Editing an antibody Fv against a GntR family regulator

The target is a GntR family transcriptional regulator from Actinomycetota, possibly one domain of the full protein.

Target sequence: MNGGVVEIVLSNSSGVPLYEQITSQIRAAILTGQLPEGAPLVSLRQLARDLQVSLITVTRAYNDLAAEELITNVPGKGSYVLPVNRAAAQASARATVRDQLTRTVSTAHTAGLALSDVRDLLEEVWNENQRG

Starting Fv: VH: EVKLHQSGAELVNPGASVKISCKAPGYSLIGLAIEWVKQRPGHGLEWIGEIRLLSGRTNYNEKFKDKATFTADTSSNTAYMQLSSLTSDDSAVYYCAKGRTGYWGQGTTVTVSS VL: DIELTQSPSSMYASLGERVTITCKASQDISNWLNWFQQKPGKSPKTLIYHADNLDDGVPSRFSGSGSGQDYSLIISSLEFEDMGIYYCLQNYRTPFTFGGGTKLELK

The two are predicted to dock like this:
Amino acid sequence: MNGGVVEIVLSNSSGVPLYEQITSQIRAAILTGQLPEGAPLVSLRQLARDLQVSLITVTRAYNDLAAEELITNVPGKGSYVLPVNRAAAQASARATVRDQLTRTVSTAHTAGLALSDVRDLLEEVWNENQRG
Amino acid sequence: EVKLHQSGAELVNPGASVKISCKAPGYSLIGLAIEWVKQRPGHGLEWIGEIRLLSGRTNYNEKFKDKATFTADTSSNTAYMQLSSLTSDDSAVYYCAKGRTGYWGQGTTVTVSS
Amino acid sequence: DIELTQSPSSMYASLGERVTITCKASQDISNWLNWFQQKPGKSPKTLIYHADNLDDGVPSRFSGSGSGQDYSLIISSLEFEDMGIYYCLQNYRTPFTFGGGTKLELK
Repeated sequence: MNGGVVEIVLSNSSGVPLYEQITSQIRAAILTGQLPEGAPLVSLRQLARDLQVSLITVTRAYNDLAAEELITNVPGKGSYVLPVNRAAAQASARATVRDQLTRTVSTAHTAGLALSDVRDLLEEVWNENQRG
Repeated sequence: EVKLHQSGAELVNPGASVKISCKAPGYSLIGLAIEWVKQRPGHGLEWIGEIRLLSGRTNYNEKFKDKATFTADTSSNTAYMQLSSLTSDDSAVYYCAKGRTGYWGQGTTVTVSS
Repeated sequence: DIELTQSPSSMYASLGERVTITCKASQDISNWLNWFQQKPGKSPKTLIYHADNLDDGVPSRFSGSGSGQDYSLIISSLEFEDMGIYYCLQNYRTPFTFGGGTKLELK
């Protein structure tokens, strides 16, 4: 009964609620295949203890993942990873990136940056995130 | 119940190195950091640093960055701490802990002979 | 580094007495404070995590309180088995740091 393993890192300085930090990291692991379809998730109680957060926090995170149809909660049995429509997940991610770029472009226009300046910054950031 | 198990006591010469292991024999679906802690009489408890078993990423307390080196074997769920260039100040009990120090190993006594 | 000031450094108490140990952080640590007990010759045992959450298997006479910079461990009715040294630990930001300890002895 060995599912995949996800490494969860909580940040106290991000301004993001703890339950969302948990949800986003598990979601990413599911979408990348690090947690494969059918993988059992650790119990709510064990995760709360391991992360040193309240049971309420972990319960909220798992319920959000279930509402997103990324996992299924089976009463008395636990939580399991559902099959992922990767094309739909990628389309959703694309929409998010577009929204973020819209905000970035707005900031750039206000600052008087040219398109070429923004393109150079994008390439720079892209290359920095690929190194490693 | 899942318990952290550390390697046994070490008696070593000054200038030598020692490697301490910390095994988490239970199953966990969440990869957590293993914390390393030093305890000496009269000096309290000191956090040495941490290693994440899954990624191998390390974070050292600056005080110990030239003294301790962390490694991990994800297949055996075991973390290692190597202490180098040992002196009498390194004589201590060393603990591993898991989950931001929520769980503790039994401790490993290192004695550096004079 | 975040400094934890633990008070008192030692104390005597009678069986059945209410005991309070305090821990003050040099900055707001947002309840990322653990309490643990260490008995002579033994490894630490976590009692309270995230300021006020009782760890599994810890007697209900133990409780934690506080927020921001000021935290307390409370033993509502001291028992013989509660003798030992108590530490606070902040796990808000690395390097994680410990209080100086409170040695609890029977009067």

The site took in an N-terminal strand from Gly4 to Asn12, a hydrophobic patch including Ile26 and Val42, and the helix from Arg45 to Leu51 with the loop after it. Numbering is sequential along each chain; binder residues carry VH or VL, and unlabelled residues are the target's. All structures were computed, and each edit's effect was inferred from those predictions, never measured. Each mutant was made from the best design so far, the parent, and compared with it.

The first mutant combined VH Tyr27→Ile, Ile30→Gly and Gly31→Asn in CDR-H1, and it ranked better, becoming the parent. VH Ile30 had rested against Ile8, Val42 and Leu47; the glycine instead made backbone hydrogen bonds with Val6 and Ile8, while VH Leu29 moved against those same residues. VH position 31 traded its backbone bond with Val6 for one to Asp50, and VH Ile27 only grazed the target. The loop seemed to have found a better register along the strand, though no single edit could take the credit.

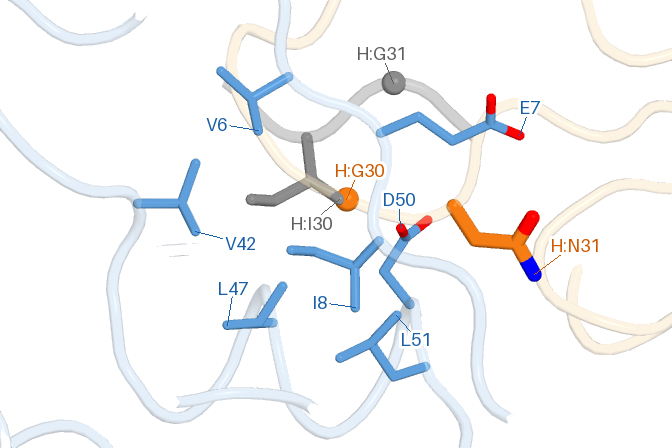
VH Ile30→Gly and Gly31→Asn near Val6, Ile8 and Asp50, with old side chains gray, new ones orange and target residues blue. Here and below, any dashes link polar atoms that lie close in one sampled model; the text goes by what most predictions agree on, which may be fewer bonds.

VH Gly30→Ile, restoring the original residue, ranked far worse. The backbone pairing with Val6 and Ile8 gave way to no reliable binding mode. Isoleucine had been tolerated in the starting loop, but beside its new neighbours there was presumably no room for it.

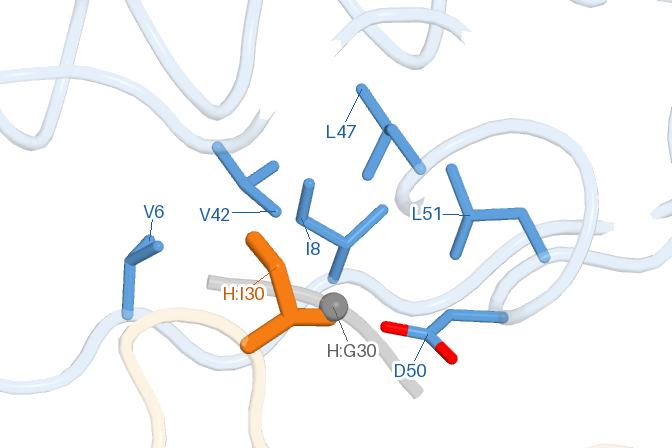
VH Gly30→Ile near Val6, Ile8, Val42 and Leu47.

With VH Leu29→Trp, VH Arg100→Lys and VL Tyr49→Leu together, the modelled interface deteriorated. The leucine had nestled among Val6, Ile8, Ile26, Val42 and Leu47, the arginine had brushed the target, and the tyrosine had lain against Gln52. The Fv docked differently, and none of the replacements held a steady contact. Tryptophan may have been too large for the hydrophobic patch, but the edits could not be separated.

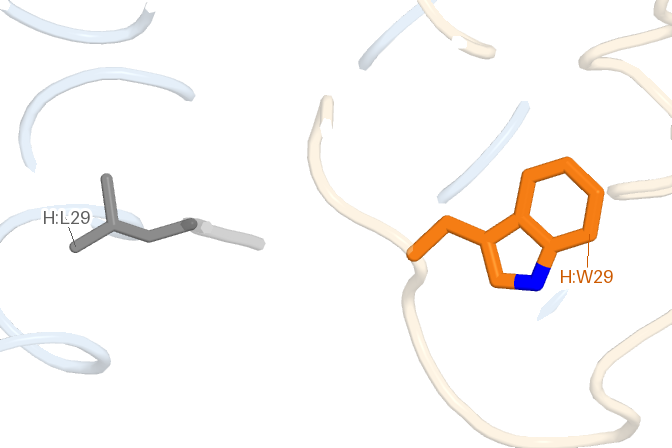
VH Leu29→Trp, with the parent laid onto the mutant's pose and no target residue close enough to draw.

VH Gly99→Tyr in CDR-H3 was predicted to diminish binding sharply. The glycine had just reached Asp50 and Gln52, and the mutant could not be placed with confidence. An aromatic ring probably needed more space than the helix left it.

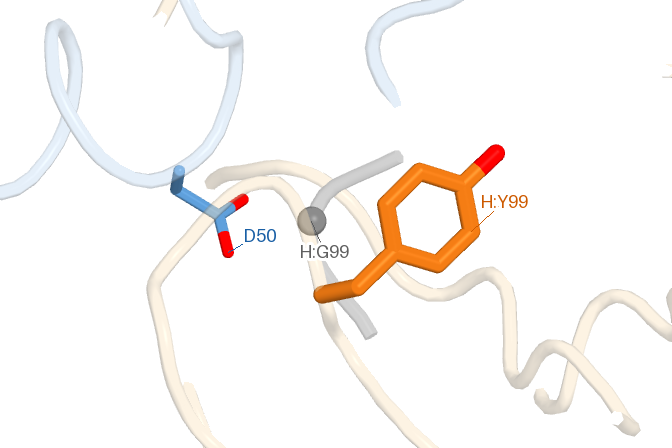
VH Gly99→Tyr beside Asp50, with the mutant laid onto the parent's pose.

The mutant carrying VH Leu32→Lys ranked far worse. The leucine had leaned on Glu7, so a positive charge might have looked suitable, yet no dependable pose emerged. Perhaps the position needed nonpolar packing more than a charge partner.

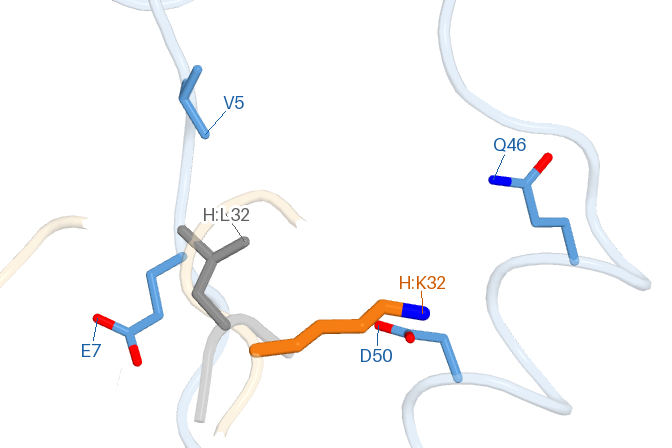
VH Leu32→Lys near Val5, Glu7, Gln46 and Asp50, overlaid on the parent's pose.

VL Trp32→Ile in CDR-L1 made the modelled interface deteriorate greatly. The tryptophan had hydrogen-bonded to Asn12 and covered Asn12, Leu18 and Gln52; with isoleucine, the docking became uncertain. A short aliphatic chain offers neither the indole's donor nor its broad face, which likely explained the loss.

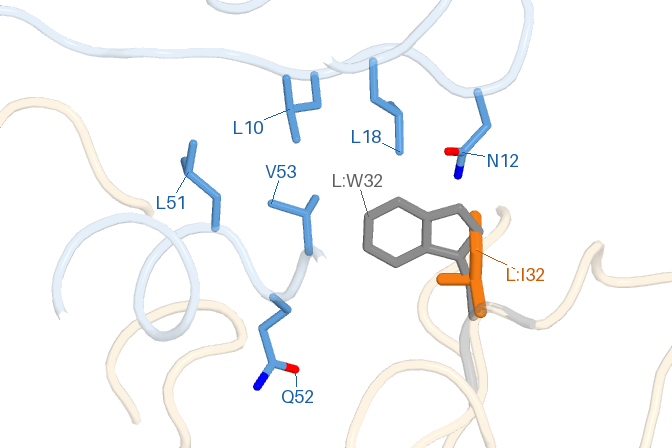
VL Trp32→Ile near Asn12, Leu18 and Gln52, overlaid on the parent's pose.

Combining VH Gly30→Tyr, VH Asn31→Phe and VL Tyr49→Asp ranked far worse. The parent residues had engaged the Val6 and Ile8 backbone, Asp50, and Gln52 respectively, and the mutant had no credible pose. Crowding at VH position 30 would fit the isoleucine result, although either other edit could have contributed.

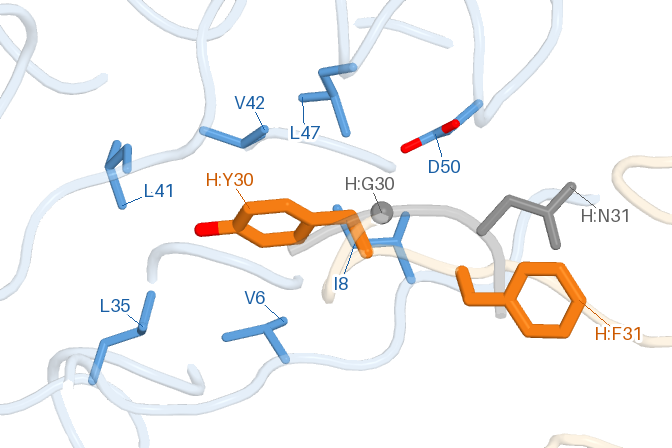
VH Gly30→Tyr and Asn31→Phe near Val6, Ile8, Val42 and Asp50.

VH Ser28→Lys with VH Thr101→Leu was predicted to boost binding, and both edits passed into the parent. The lysine kept the serine's backbone hydrogen bond with Val6, and VH position 101 made no lasting target contact before or after. The contacts did not explain the gain or show which edit produced it.

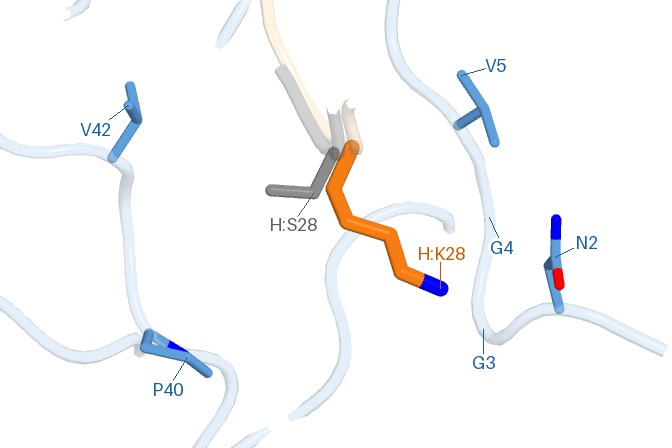
VH Ser28→Lys near Gly4, Val5, Pro40 and Val42.

For VH Gly30→Pro, the ranking was far worse. Where glycine had paired with Val6 and Ile8, no trustworthy arrangement remained. Proline lacks an amide hydrogen and restricts the backbone; like isoleucine and tyrosine, it also put bulk where there seemed to be no space.

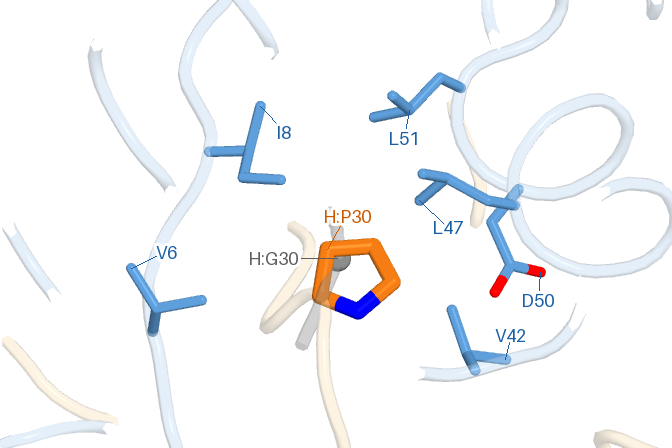
VH Gly30→Pro near Val6, Ile8 and Leu47.

VH Arg100→Phe brought a steep fall in predicted binding. The arginine had only skimmed Leu10, Asn12, Leu51 and Gln52, yet the mutant found no convincing pose. Such light contacts explained little, though a rigid ring may have fitted poorly where a long, flexible chain had lain.

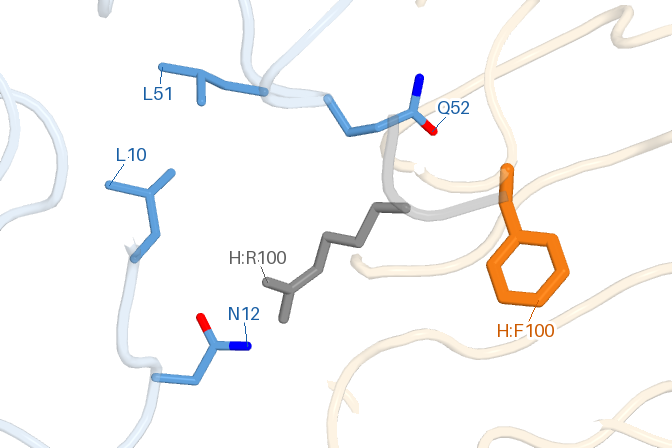
VH Arg100→Phe near Leu10, Asn12, Leu51 and Gln52, overlaid on the parent's pose.

With VH Gly99→Ala, the modelled interface improved, and this mutant became the parent. The glycine's glancing approach turned into packing against Asp50. VL Asp56 gained a salt bridge with Arg49, while hydrogen bonds from the VH Gly102 backbone to Arg49 and from VL Asn91 to Gln52 disappeared. A methyl group apparently filled a gap too small for tyrosine.

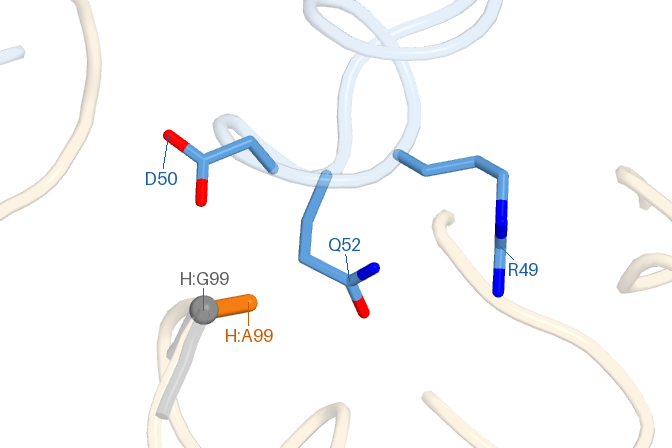
VH Gly99→Ala near Arg49, Asp50 and Gln52.

VH Gly102→Gln ranked far worse. The glutamine pressed against Gln52, which the glycine had hardly reached, and some contacts appeared elsewhere. However, VH Ala99 left Asp50, VH Leu32 left Val5, and VL Trp32 lost its hydrogen bond to Asn12. The added side chain may have nudged the Fv out of its seat.

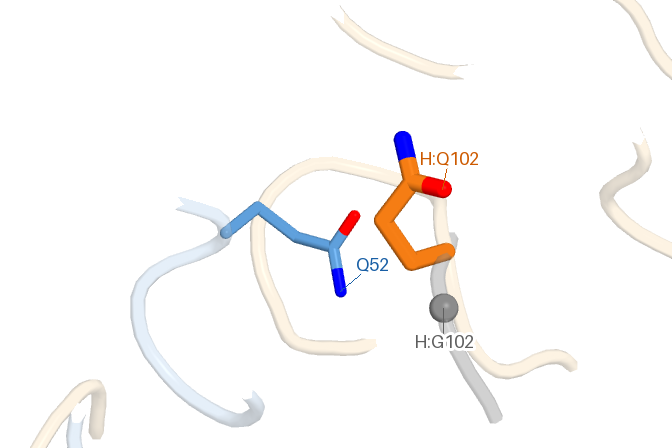
VH Gly102→Gln beside Gln52.

Pairing VH Leu54→Ser in CDR-H2 with the framework edit VL Tyr49→His was predicted to diminish binding greatly. The serine exchanged a faint touch on Val5 for a hydrogen bond to Glu7. The histidine stayed against Gln52 and bonded to the Val53 backbone, but gave up the tyrosine's packing on Arg49. The new polar contacts seemingly did not repay what was lost, though the blame could not be assigned to either edit.

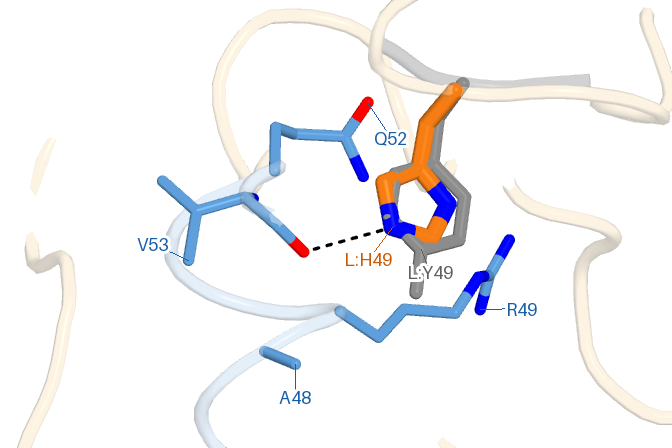
VL Tyr49→His near Ala48, Arg49, Gln52 and Val53.

The modelled interface deteriorated severely with VH Leu29→Lys and VH Gly102→Ser. The leucine had sat among Val6, Ile8, Ile26 and Val42, and the glycine at the edge of Gln52; the mutant's placement was unresolved. Burying a charge in that patch would be costly, but the serine also added a side chain where glutamine had fared badly.

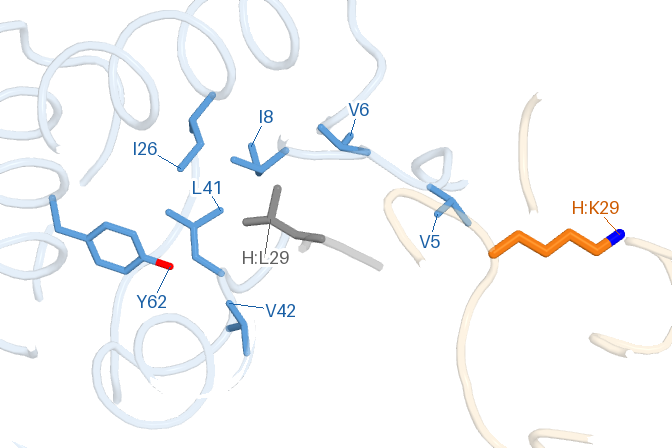
VH Leu29→Lys near Val6, Ile8, Ile26 and Val42, overlaid on the parent's pose.

VL Tyr49→Glu, made alone, ranked far worse. The glutamate hydrogen-bonded to Gln52 but, despite its charge, lost the tyrosine's contact with Arg49. VH Arg100 gained bonds to the Leu51 and Gln52 backbone, while VL Trp32 lost its Asn12 bond and Gln52 packing. This suggested that the broad tyrosine ring mattered, consistent with the mutants containing leucine, aspartate or histidine there.

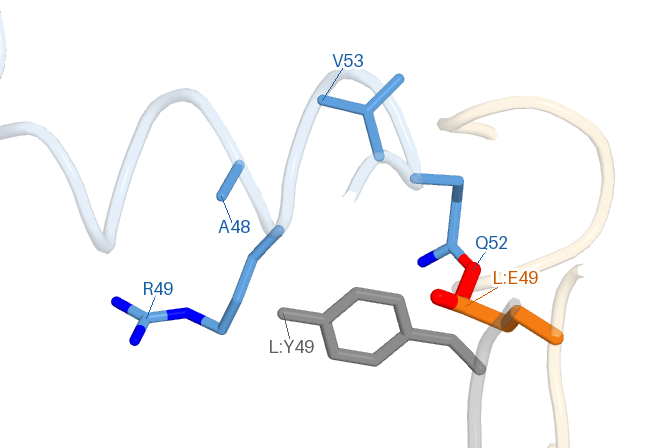
VL Tyr49→Glu near Ala48, Arg49, Gln52 and Val53.

The best design overall carried VH Tyr27→Ile, Ser28→Lys, Ile30→Gly, Gly31→Asn, Gly99→Ala and Thr101→Leu, with VL unchanged. It ranked far better than the start, although its predicted interface was only moderately confident.

Final Fv: VH: EVKLHQSGAELVNPGASVKISCKAPGIKLGNLAIEWVKQRPGHGLEWIGEIRLLSGRTNYNEKFKDKATFTADTSSNTAYMQLSSLTSDDSAVYYCAKARLGYWGQGTTVTVSS VL: DIELTQSPSSMYASLGERVTITCKASQDISNWLNWFQQKPGKSPKTLIYHADNLDDGVPSRFSGSGSGQDYSLIISSLEFEDMGIYYCLQNYRTPFTFGGGTKLELK

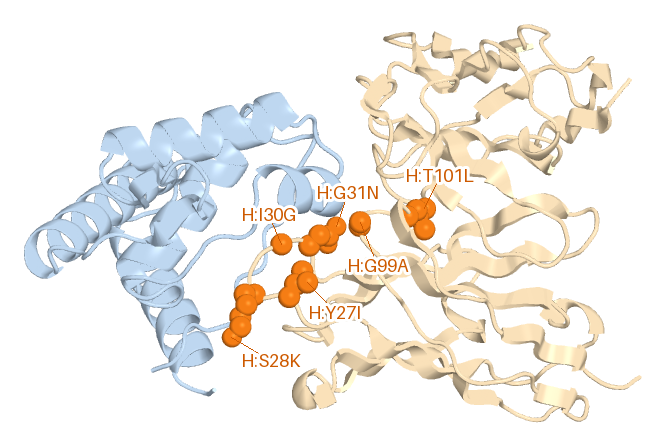
The final complex, with the target pale blue, the binder pale orange and side chains that differ from the start as orange spheres.

The predictions favored a CDR-H1 that paired with the target's N-terminal strand through the backbone of VH Lys28 and Gly30. That arrangement went with glycine at VH position 30, a leucine at VH 29 in the hydrophobic patch, VH Asn31 against Asp50, and nonpolar VH Leu32 over Val5 and Glu7. Along the helix, they favored small CDR-H3 residues, alanine at VH 99 and glycine at VH 102, with arginine kept at VH 100. VL Trp32 and Tyr49 supplied aromatic surfaces against Asn12, Leu18, Arg49 and Gln52. Salt bridges joined VH Arg52 to Glu7, VH Lys98 to Asp50, and VL Asp55 and Asp56 to Arg49, though those positions were never edited.

The predictions disfavored bulk at VH 30, 99 and 102, lysine in place of the packing leucines, and smaller substitutes for the VL aromatics. A new hydrogen bond was no guarantee of a better rank when existing packing was lost with it.